The target was phosphoribosylformylglycinamidine synthase subunit PurQ: MKFAVIVFPGSNCDVDMLTAITDCLGEEAEYVRHDETSLAGFDGVLLPGGFSYGDYLRCGAIARFSSIMSEVIRFANEGKPVFGTCNGFQILLEAGLLPGALRRNESLHFVCKTVELVVNNQTPFTSCYQANETIQIPIAHGEGNYYCDEATLKELQEDHQIVFTYGNENPNGSIANIAGIINKEGNVLGMMPHPERAVEQLLGSDDGLNFFKSMIKNFRKVTN

The starting binder was a nanobody, numbered sequentially along its chain: EVQLVESGGGLVQPGGSLRLSCAASGFSFSGGGIIGWVRRAPGKGEELVARIRLRYGTTSYADSVKGRFTISADISKNTAYLQMNSLRVEDTAVYYCARLGPGGTDIEFWVNYWGQGTLVTVSS

The two are predicted to dock like this:
Amino acid sequence: MKFAVIVFPGSNCDVDMLTAITDCLGEEAEYVRHDETSLAGFDGVLLPGGFSYGDYLRCGAIARFSSIMSEVIRFANEGKPVFGTCNGFQILLEAGLLPGALRRNESLHFVCKTVELVVNNQTPFTSCYQANETIQIPIAHGEGNYYCDEATLKELQEDHQIVFTYGNENPNGSIANIAGIINKEGNVLGMMPHPERAVEQLLGSDDGLNFFKSMIKNFRKVTN
Amino acid sequence: EVQLVESGGGLVQPGGSLRLSCAASGFSFSGGGIIGWVRRAPGKGEELVARIRLRYGTTSYADSVKGRFTISADISKNTAYLQMNSLRVEDTAVYYCARLGPGGTDIEFWVNYWGQGTLVTVSS
């Protein structure tokens, strides 16, 4: 499979995403700048985090309507895989591809540590995990507090759209311990933790490998 | 309250056709999601035979029915359909309309809401 790793101005984590795909998973990946106009030839889209201007990006609605974001939306509407982590999750929320929003951490502190997640269900992004498996995935954010209204939360719960939850402790105050959600169609996933940083034991964990393996396995033959 | 009501089942000879309908209430197809048709033959487990992503219109089929069955949806009528052509004795089952979760494969799938089922019998 060939993945587009989207690059916005000020991004620092795009390298981790690209090397996870190419070096750890043995698939193809290329950087695609935010001002490009085509995703032709790609099988999946990855939105990495690591923006130095997190608050600016939230205020910058124009960034989500850049040339490449209209292509990302069309790509998702074709049923092809789209994944966003950290700032990438925020972009998916602000583009309306996933419900809810991110707020400042409840503690008002930036957190940088490895956390326990629970894999709540089988999805195209989690089929290589065991049901209710616990995994160790790093986080690094000051604004990871996921929020939605009660009607949205009920819908997420009833439609099995809550894919990852924080297991032992909630690092940011997110509603219902939500760490990651999937759309109703099963092809767009957003999460705050960084599975691209959990692809080797020397990074502290390789528990993120099964996330990418699941996505590659289930979307390799994406057809109508 | 979410409801899925199937109709169109019955007795048909091999090689015949049937069209199943699934009228939905308690949610809107315009809000997206996945509708599927699951069948249970006597003495067998559940098989997801077809599904449609309502927002995208994309479809998928079990190998056992590919080329013979067609799933479709009318968003404005909140109704899904299964057109079954070239029916075989092996297609005899109770057919359920289902609202699926975002996960799963043809073998392991999540059903959020079930219809009551409609019987399809294929015999001479």
């Amino acid at each position: 499979m060939k993945f587009a790793v989207i690059v916005f101005p000020g991004s620092n984590c795009d390298v981790d995403m690209l090397t996870a795909i190419t070096d750890c998973l043995g698939e193809e990946a290329e950087y695609v700048r935010h001002d490009e106009t085509s995703l032709a030839g790609f099988d999946g889209v990855l939105l990495p985090g690591g923006f130095s201007y997190g608050d600016y990006l939230r205020c910058g609605a124009i960034a989500r309507f850049s040339s490449i974001m209209s292509e990302v939306i069309r790509f998702a509407n074709e049923g092809k895989p789209v994944f966003g982590t950290c700032n990438g999750f925020q972009i998916l929320l602000e583009a309306g591809l996933l419900p809810g929003a991110l707020r400042r951490n409840e503690s008002l502190h930036f957190v940088c540590k490895t956390v326990e997640l629970v894999v709540n269900n089988q999805t195209p992004f989690t089929s290589c995990y065991q049901a209710n498996e616990t995994i160790q995935i790093p986080i690094a954010h000051g604004e990871g507090n996921y929020y939605c209204d009660e009607a949205t939360l009920k819908e997420l719960q009833e439609d099995h759209q809550i894919v990852f939850t924080y297991g032992n402790e909630n690092p940011n105050g997110s509603i219902a311990n939500i760490a990651g959600i999937i759309n109703k169609e099963g092809n767009v996933l957003g999460m705050m933790p960084h599975p691209e940083r959990a692809v080797e034991q020397l990074l502290g964990s390789d528990d993120g490998l099964n996330f990418f393996k699941s996505m590659i396995k289930n979307f390799r033959k994406v057809t109508n | 309250e979410v409801q899925l009501v199937e109709s169109g089942g019955g007795l048909v000879q091999p090689g015949g056709s049937l069209r199943l309908s699934c009228a939905a209430s308690g949610f809107s197809f315009s809000g997206g999601g996945i509708i599927g048709w699951v069948r249970r033959a006597p003495g067998k487990g559940e098989e997801l035979v077809a599904r449609i992503r309502l927002r995208y219109g994309t479809t998928s089929y079990a190998d056992s029915v590919k080329g013979r069955f067609t799933i479709s949806a009318d968003i404005s009528k909140n109704t899904a359909y299964l057109q079954m052509n070239s029916l075989r004795v092996e297609d005899t089952a109770v057919y359920y309309c289902a609202r699926l979760g975002p996960g799963g494969t043809d073998i392991e799938f999540w059903v959020n809401y079930w219809g009551q089922g409609t019987l399809v019998t294929v015999s001479s």

All structures and outcomes described here were computed predictions, not laboratory measurements.

The first step made two mutations in CDR3, G101A and F109H, and predicted affinity was essentially unchanged. Gly101 had only grazed the target's Asp159, whereas Ala101 rested against its His160. Meanwhile the binder's Trp110 lost its own contact with that histidine, so gain and loss may have cancelled. Position 109 had no stable partner either way. The starting design remained the current lead.

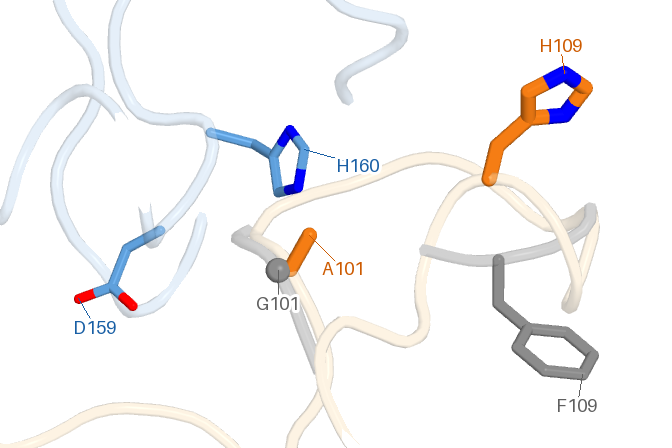
G101A and F109H near target Asp159 and His160, with old side chains in gray, new ones in orange and target residues in blue. Here and below, any dashes link polar atoms that lie close in one sampled model; a bond that most other predictions lack is treated as absent in the text.

Next came R53N and R55K in CDR2, and the modelled interaction got weaker. Arg53 had lain against the target's Glu185 and hydrogen-bonded to its backbone, but the shorter asparagine hardly reached it. Lys55 kept the old contact with Glu185. The binder's Tyr56 traded a hydrogen bond to target Asn183 for one to Asn77 and lost touch with Ala76 and Gly79. Neither mutation was kept.

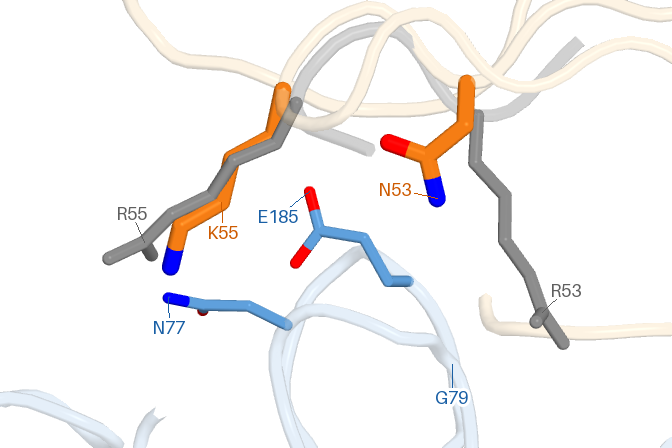
R53N and R55K beside target Asn77, Gly79 and Glu185.

The third step combined G32K and G33R in CDR1 with N112G in CDR3, and scored far below the current lead. The model could not place this variant reliably, so its new contacts were unknown. Previously, Gly32 had brushed the target's Lys184 and Glu185, the Gly33 backbone had bonded to Glu185, and Asn112 had engaged the target's Asp159 and His160. Long side chains on CDR1 may have crowded this close approach.

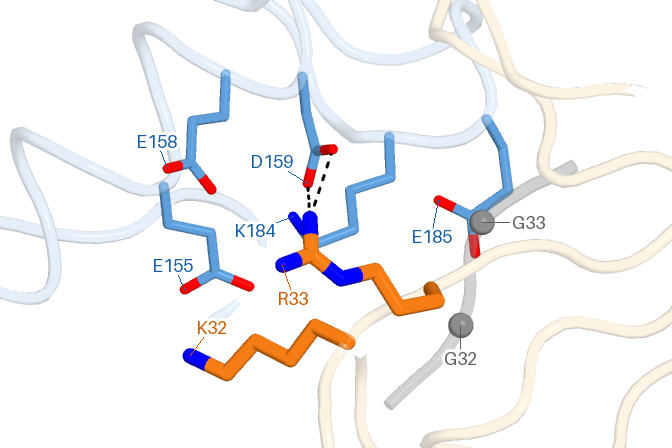
G32K and G33R with target Asp159, Lys184 and Glu185.

P102N and W110Y, both in CDR3, were predicted to destabilize the complex greatly. Pro102 had nestled against the target's His160, Gln161 and Ile182, and Trp110 against its Gln122 and His160. No trustworthy arrangement emerged for the more polar replacements, perhaps because they offered less nonpolar surface to bury.

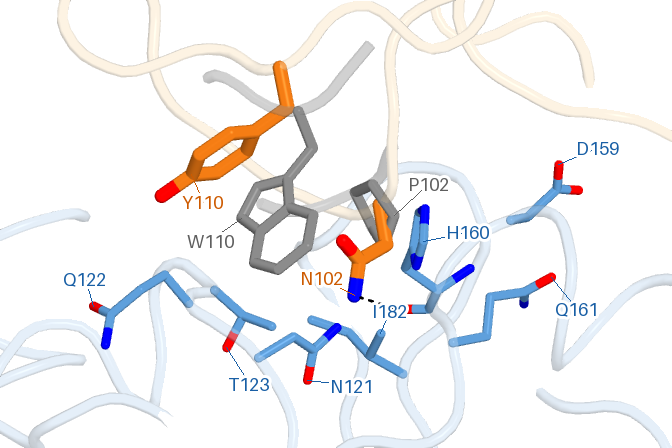
P102N and W110Y among target Gln122, His160, Gln161 and Ile182.

With G33R and P102D, predicted affinity decreased. The binding geometry was uncertain, but arginine may have disturbed the backbone bond from position 33 to target Glu185. Aspartate, for its part, put a charge where proline had met the target's hydrophobic Ile182.

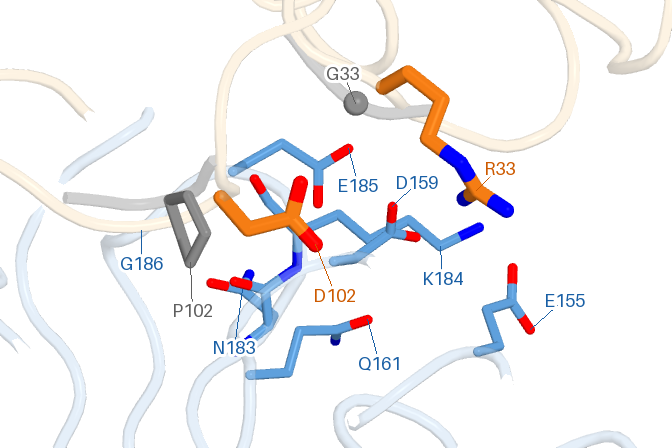
G33R and P102D laid onto the current lead's pose, near target Gln161, Lys184 and Glu185.

Step six, R53N with N112D, was expected to reduce affinity sharply, and it yielded no dependable structure. It removed the arginine that had reached target Glu185 and put a negative charge where Asn112 had touched target Asp159. Repulsion between the aspartates was plausible, though not tested separately.

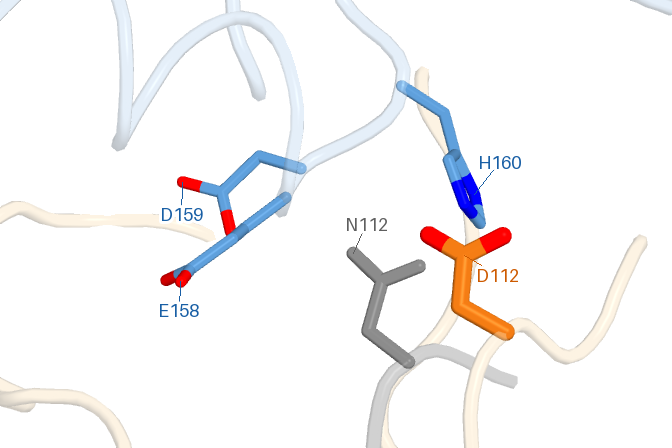
N112D next to target Glu158, Asp159 and His160.

Step seven brought R53L, G101A and V111I, and predicted affinity increased. Leu53 lost arginine's hydrogen bond yet still leaned on target Glu185. Set beside the asparagine variants, this suggested that reach mattered more here than charge. Ile111 met target Asp159, which the smaller valine had not steadily touched, while Ala101 just skimmed target His160.

Elsewhere in CDR3, Gly103 gained a backbone-to-backbone hydrogen bond with Glu185 and Phe109 settled against the target's Gln122 and Thr123, although Asn112 lost its bond to His160. All three mutations entered the current lead and shared the credit.

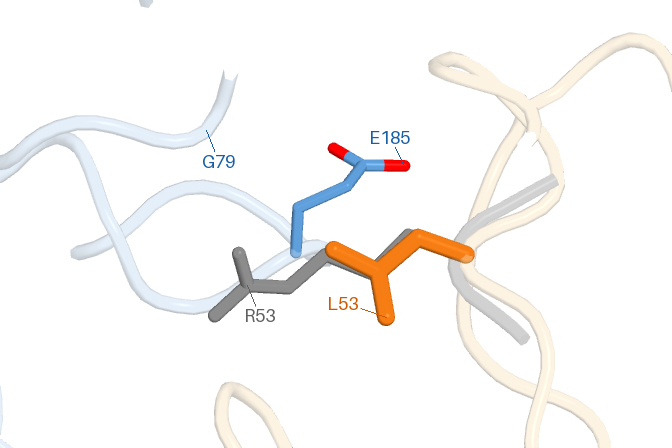
R53L alongside target Gly79 and Glu185.

On that background, G33R and P102H made the modelled interaction much weaker. Gly33 still supplied its backbone bond to target Glu185 in the current lead, and Pro102 now sat against the target's His160, Ile182 and Lys184. The variant could not be positioned with confidence, possibly because these sites had little room for larger residues.

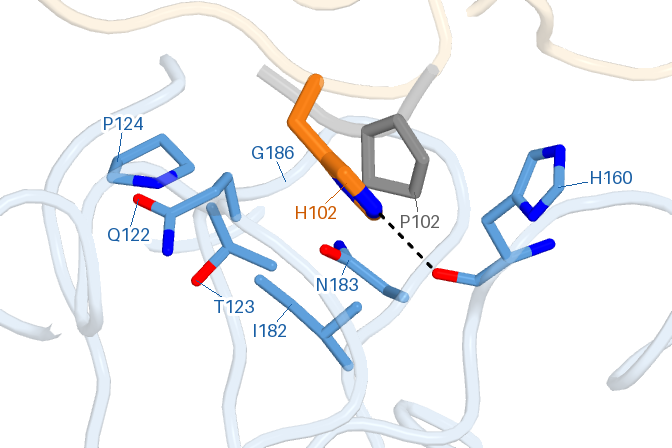
P102H amid target Pro124, His160 and Ile182.

The ninth step, G33A, L53R and P102R, scored far below the current lead and left the contacts unresolved. Arg53 had been accommodated beside target Glu185 in the starting design, so suspicion fell more on losing the glycine and proline. Both have unusual backbone preferences that may have helped shape the binder's loops.

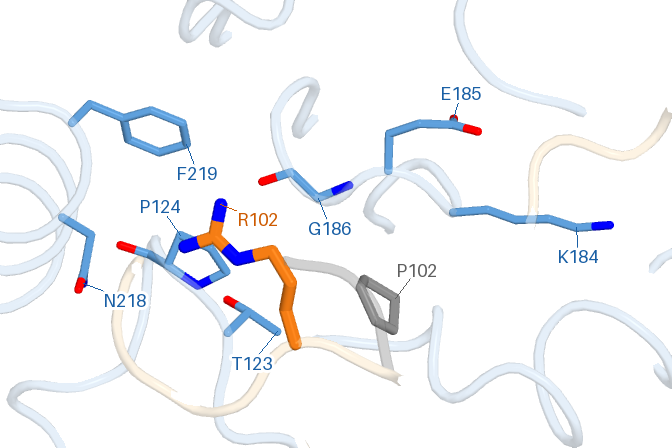
P102R superimposed on the current lead's pose, near target Pro124, Lys184 and Glu185.

Y56A in CDR2 and F109H in CDR3 were together predicted to stabilize the complex. Tyr56 had looked important, touching the target's Ala76, Asn77, Gly79, Glu185 and Asn187 and hydrogen-bonding to Ala76, Asn183 and Asn187. Yet in the variant, the backbones of the binder's Leu54, Arg55 and Ala56 all bonded to Glu185. Arg55 gave up its salt bridge to that glutamate and rested on Asn77.

Removing the ring may have let CDR2 close around Glu185, since backbone amides make good partners for a carboxylate. His109 kept only a faint contact with target Gln122, and its share of the effect was not isolated. Both mutations were carried forward.

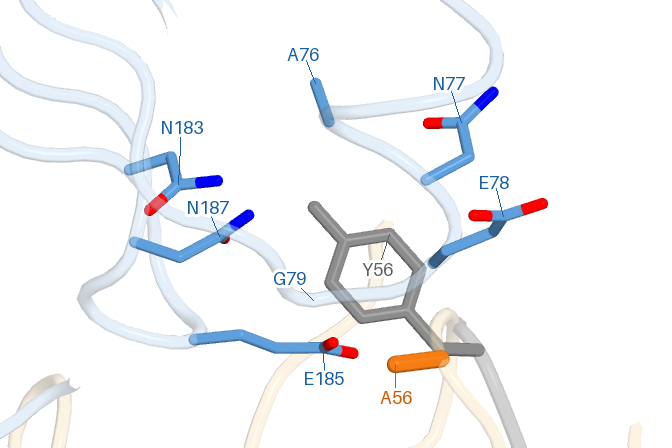
Y56A with target Ala76, Asn77, Asn183, Glu185 and Asn187.

After P102Q and I111E, predicted affinity decreased steeply. Proline had covered the target's His160, Ile182 and Lys184, and isoleucine its Asp159. There was no reliable structure to inspect, but the lost proline ring or a glutamate facing Asp159 could each have been costly.

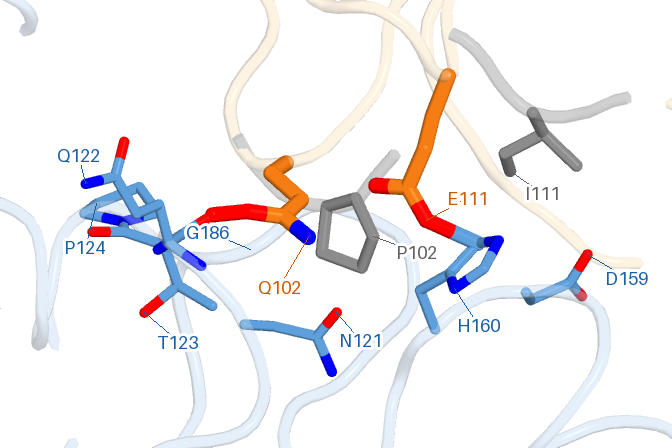
P102Q and I111E near target Pro124, Asp159 and His160.

Step twelve joined G33R, R99D and G103A, and was predicted to destabilize the complex severely. Both glycines had made backbone bonds to target Glu185, and Arg99 in CDR3 had formed a salt bridge with target Asp159. Reversing that charge may have turned attraction into repulsion, although the model found no convincing fit to show it.

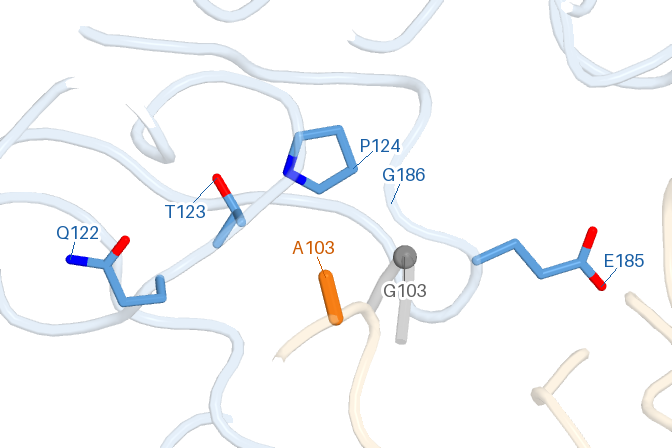
G103A overlaid on the current lead's pose, beside target Pro124, Glu185 and Gly186.

G31D, R55Q and P102D were expected to reduce affinity greatly. Gly31 in CDR1 had lightly touched target Lys184, Arg55 had engaged target Asn77 and Glu185, and Pro102 had met the patch around target Ile182. The new contacts were undetermined, but the result matched the direction of every other variant lacking that proline.

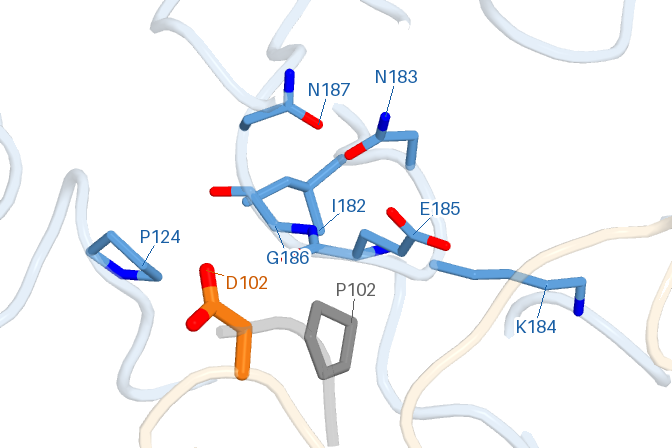
P102D placed in the current lead's pose, with target Ile182, Lys184 and Glu185.

With A56R and G103S, the modelled interaction got far weaker. Both original residues had bonded to target Glu185 through their backbones. Larger side chains might have obstructed that approach, though the variant's placement was too uncertain to tell.

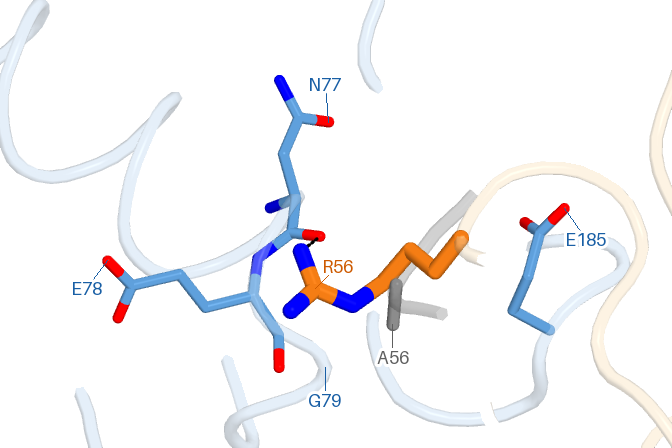
A56R by target Asn77, Glu78 and Glu185.

The pair R55S and H109S scored below the current lead. Ser55 preserved the backbone bond to target Glu185 but no longer reached Asn77, and Ser109 lost histidine's glancing contact with target Gln122. This hinted that a long side chain was useful at position 55.

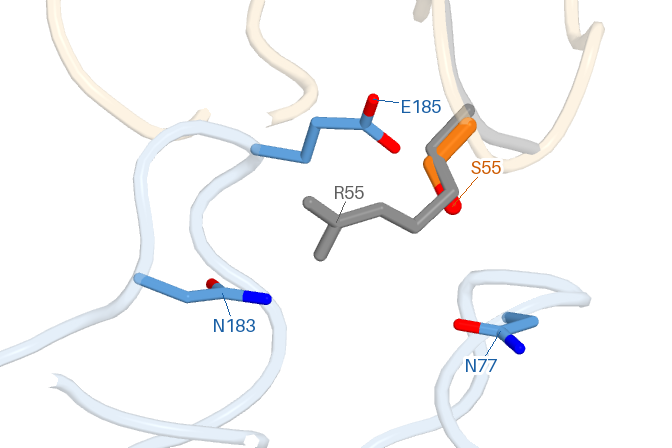
R55S with target Asn77, Asn183 and Glu185.

Step sixteen, R55K with Y113K, was expected to enhance affinity. Lys55 retained both the contact with target Asn77 and the backbone bond to Glu185. Position 113 in CDR3 had no lasting partner before or after, while the binder's Ile111 gained a contact with target His160. These small changes did not clearly explain the gain, though added positive charge may have suited the acidic surface. Both mutations were kept.

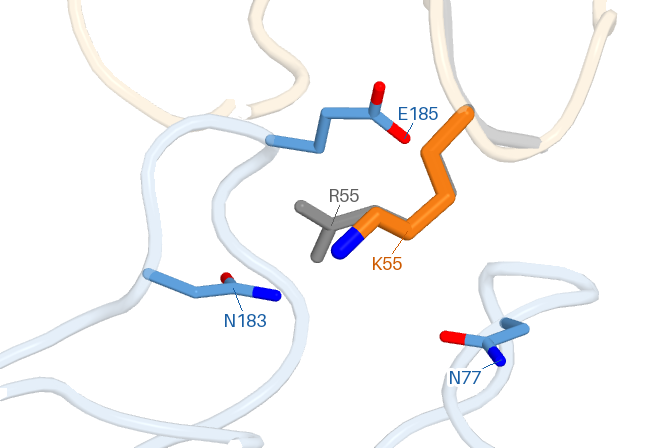
R55K with target Asn77, Asn183 and Glu185.

That design was the best overall and scored far above the start, carrying R53L, R55K, Y56A, G101A, F109H, V111I and Y113K: EVQLVESGGGLVQPGGSLRLSCAASGFSFSGGGIIGWVRRAPGKGEELVARILLKAGTTSYADSVKGRFTISADISKNTAYLQMNSLRVEDTAVYYCARLAPGGTDIEHWINKWGQGTLVTVSS

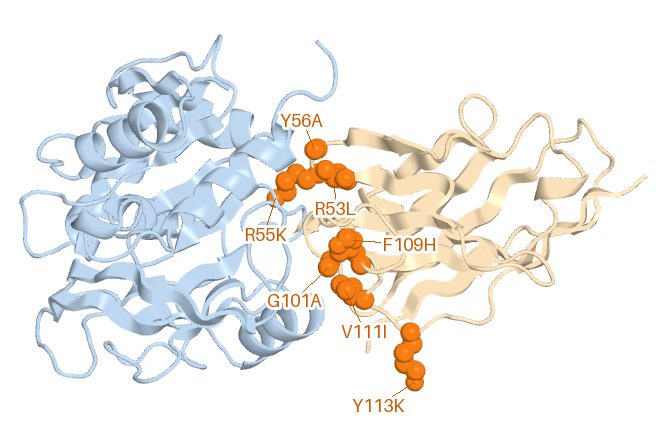
The whole final complex, with PurQ in pale blue, the nanobody in pale orange and side chains that differ from the start as orange spheres.

So what did PurQ want from a binder? In the confidently modelled final interface, the target's Glu185 was held by backbone hydrogen bonds from the binder's Gly33, Leu54, Lys55, Ala56 and Gly103, with Ile34 and Leu53 alongside. The predictions favored small residues at 33, 56 and 103, a side chain able to reach Glu185 at 53, and a long, positive one at 55 against target Asn77.

Around the target's Asp159, His160 and Ile182, they favored the binder's Arg99 for a salt bridge and its Ala101, Pro102 and Ile111 for nonpolar contact. They disfavored every variant that replaced Gly33, Pro102 or Gly103, or that put an acid at 99, 111 or 112, near target Asp159. Because mutations always came in groups, these preferences remained inferences, but together they favored keeping the loops free to bring their backbones close to Glu185.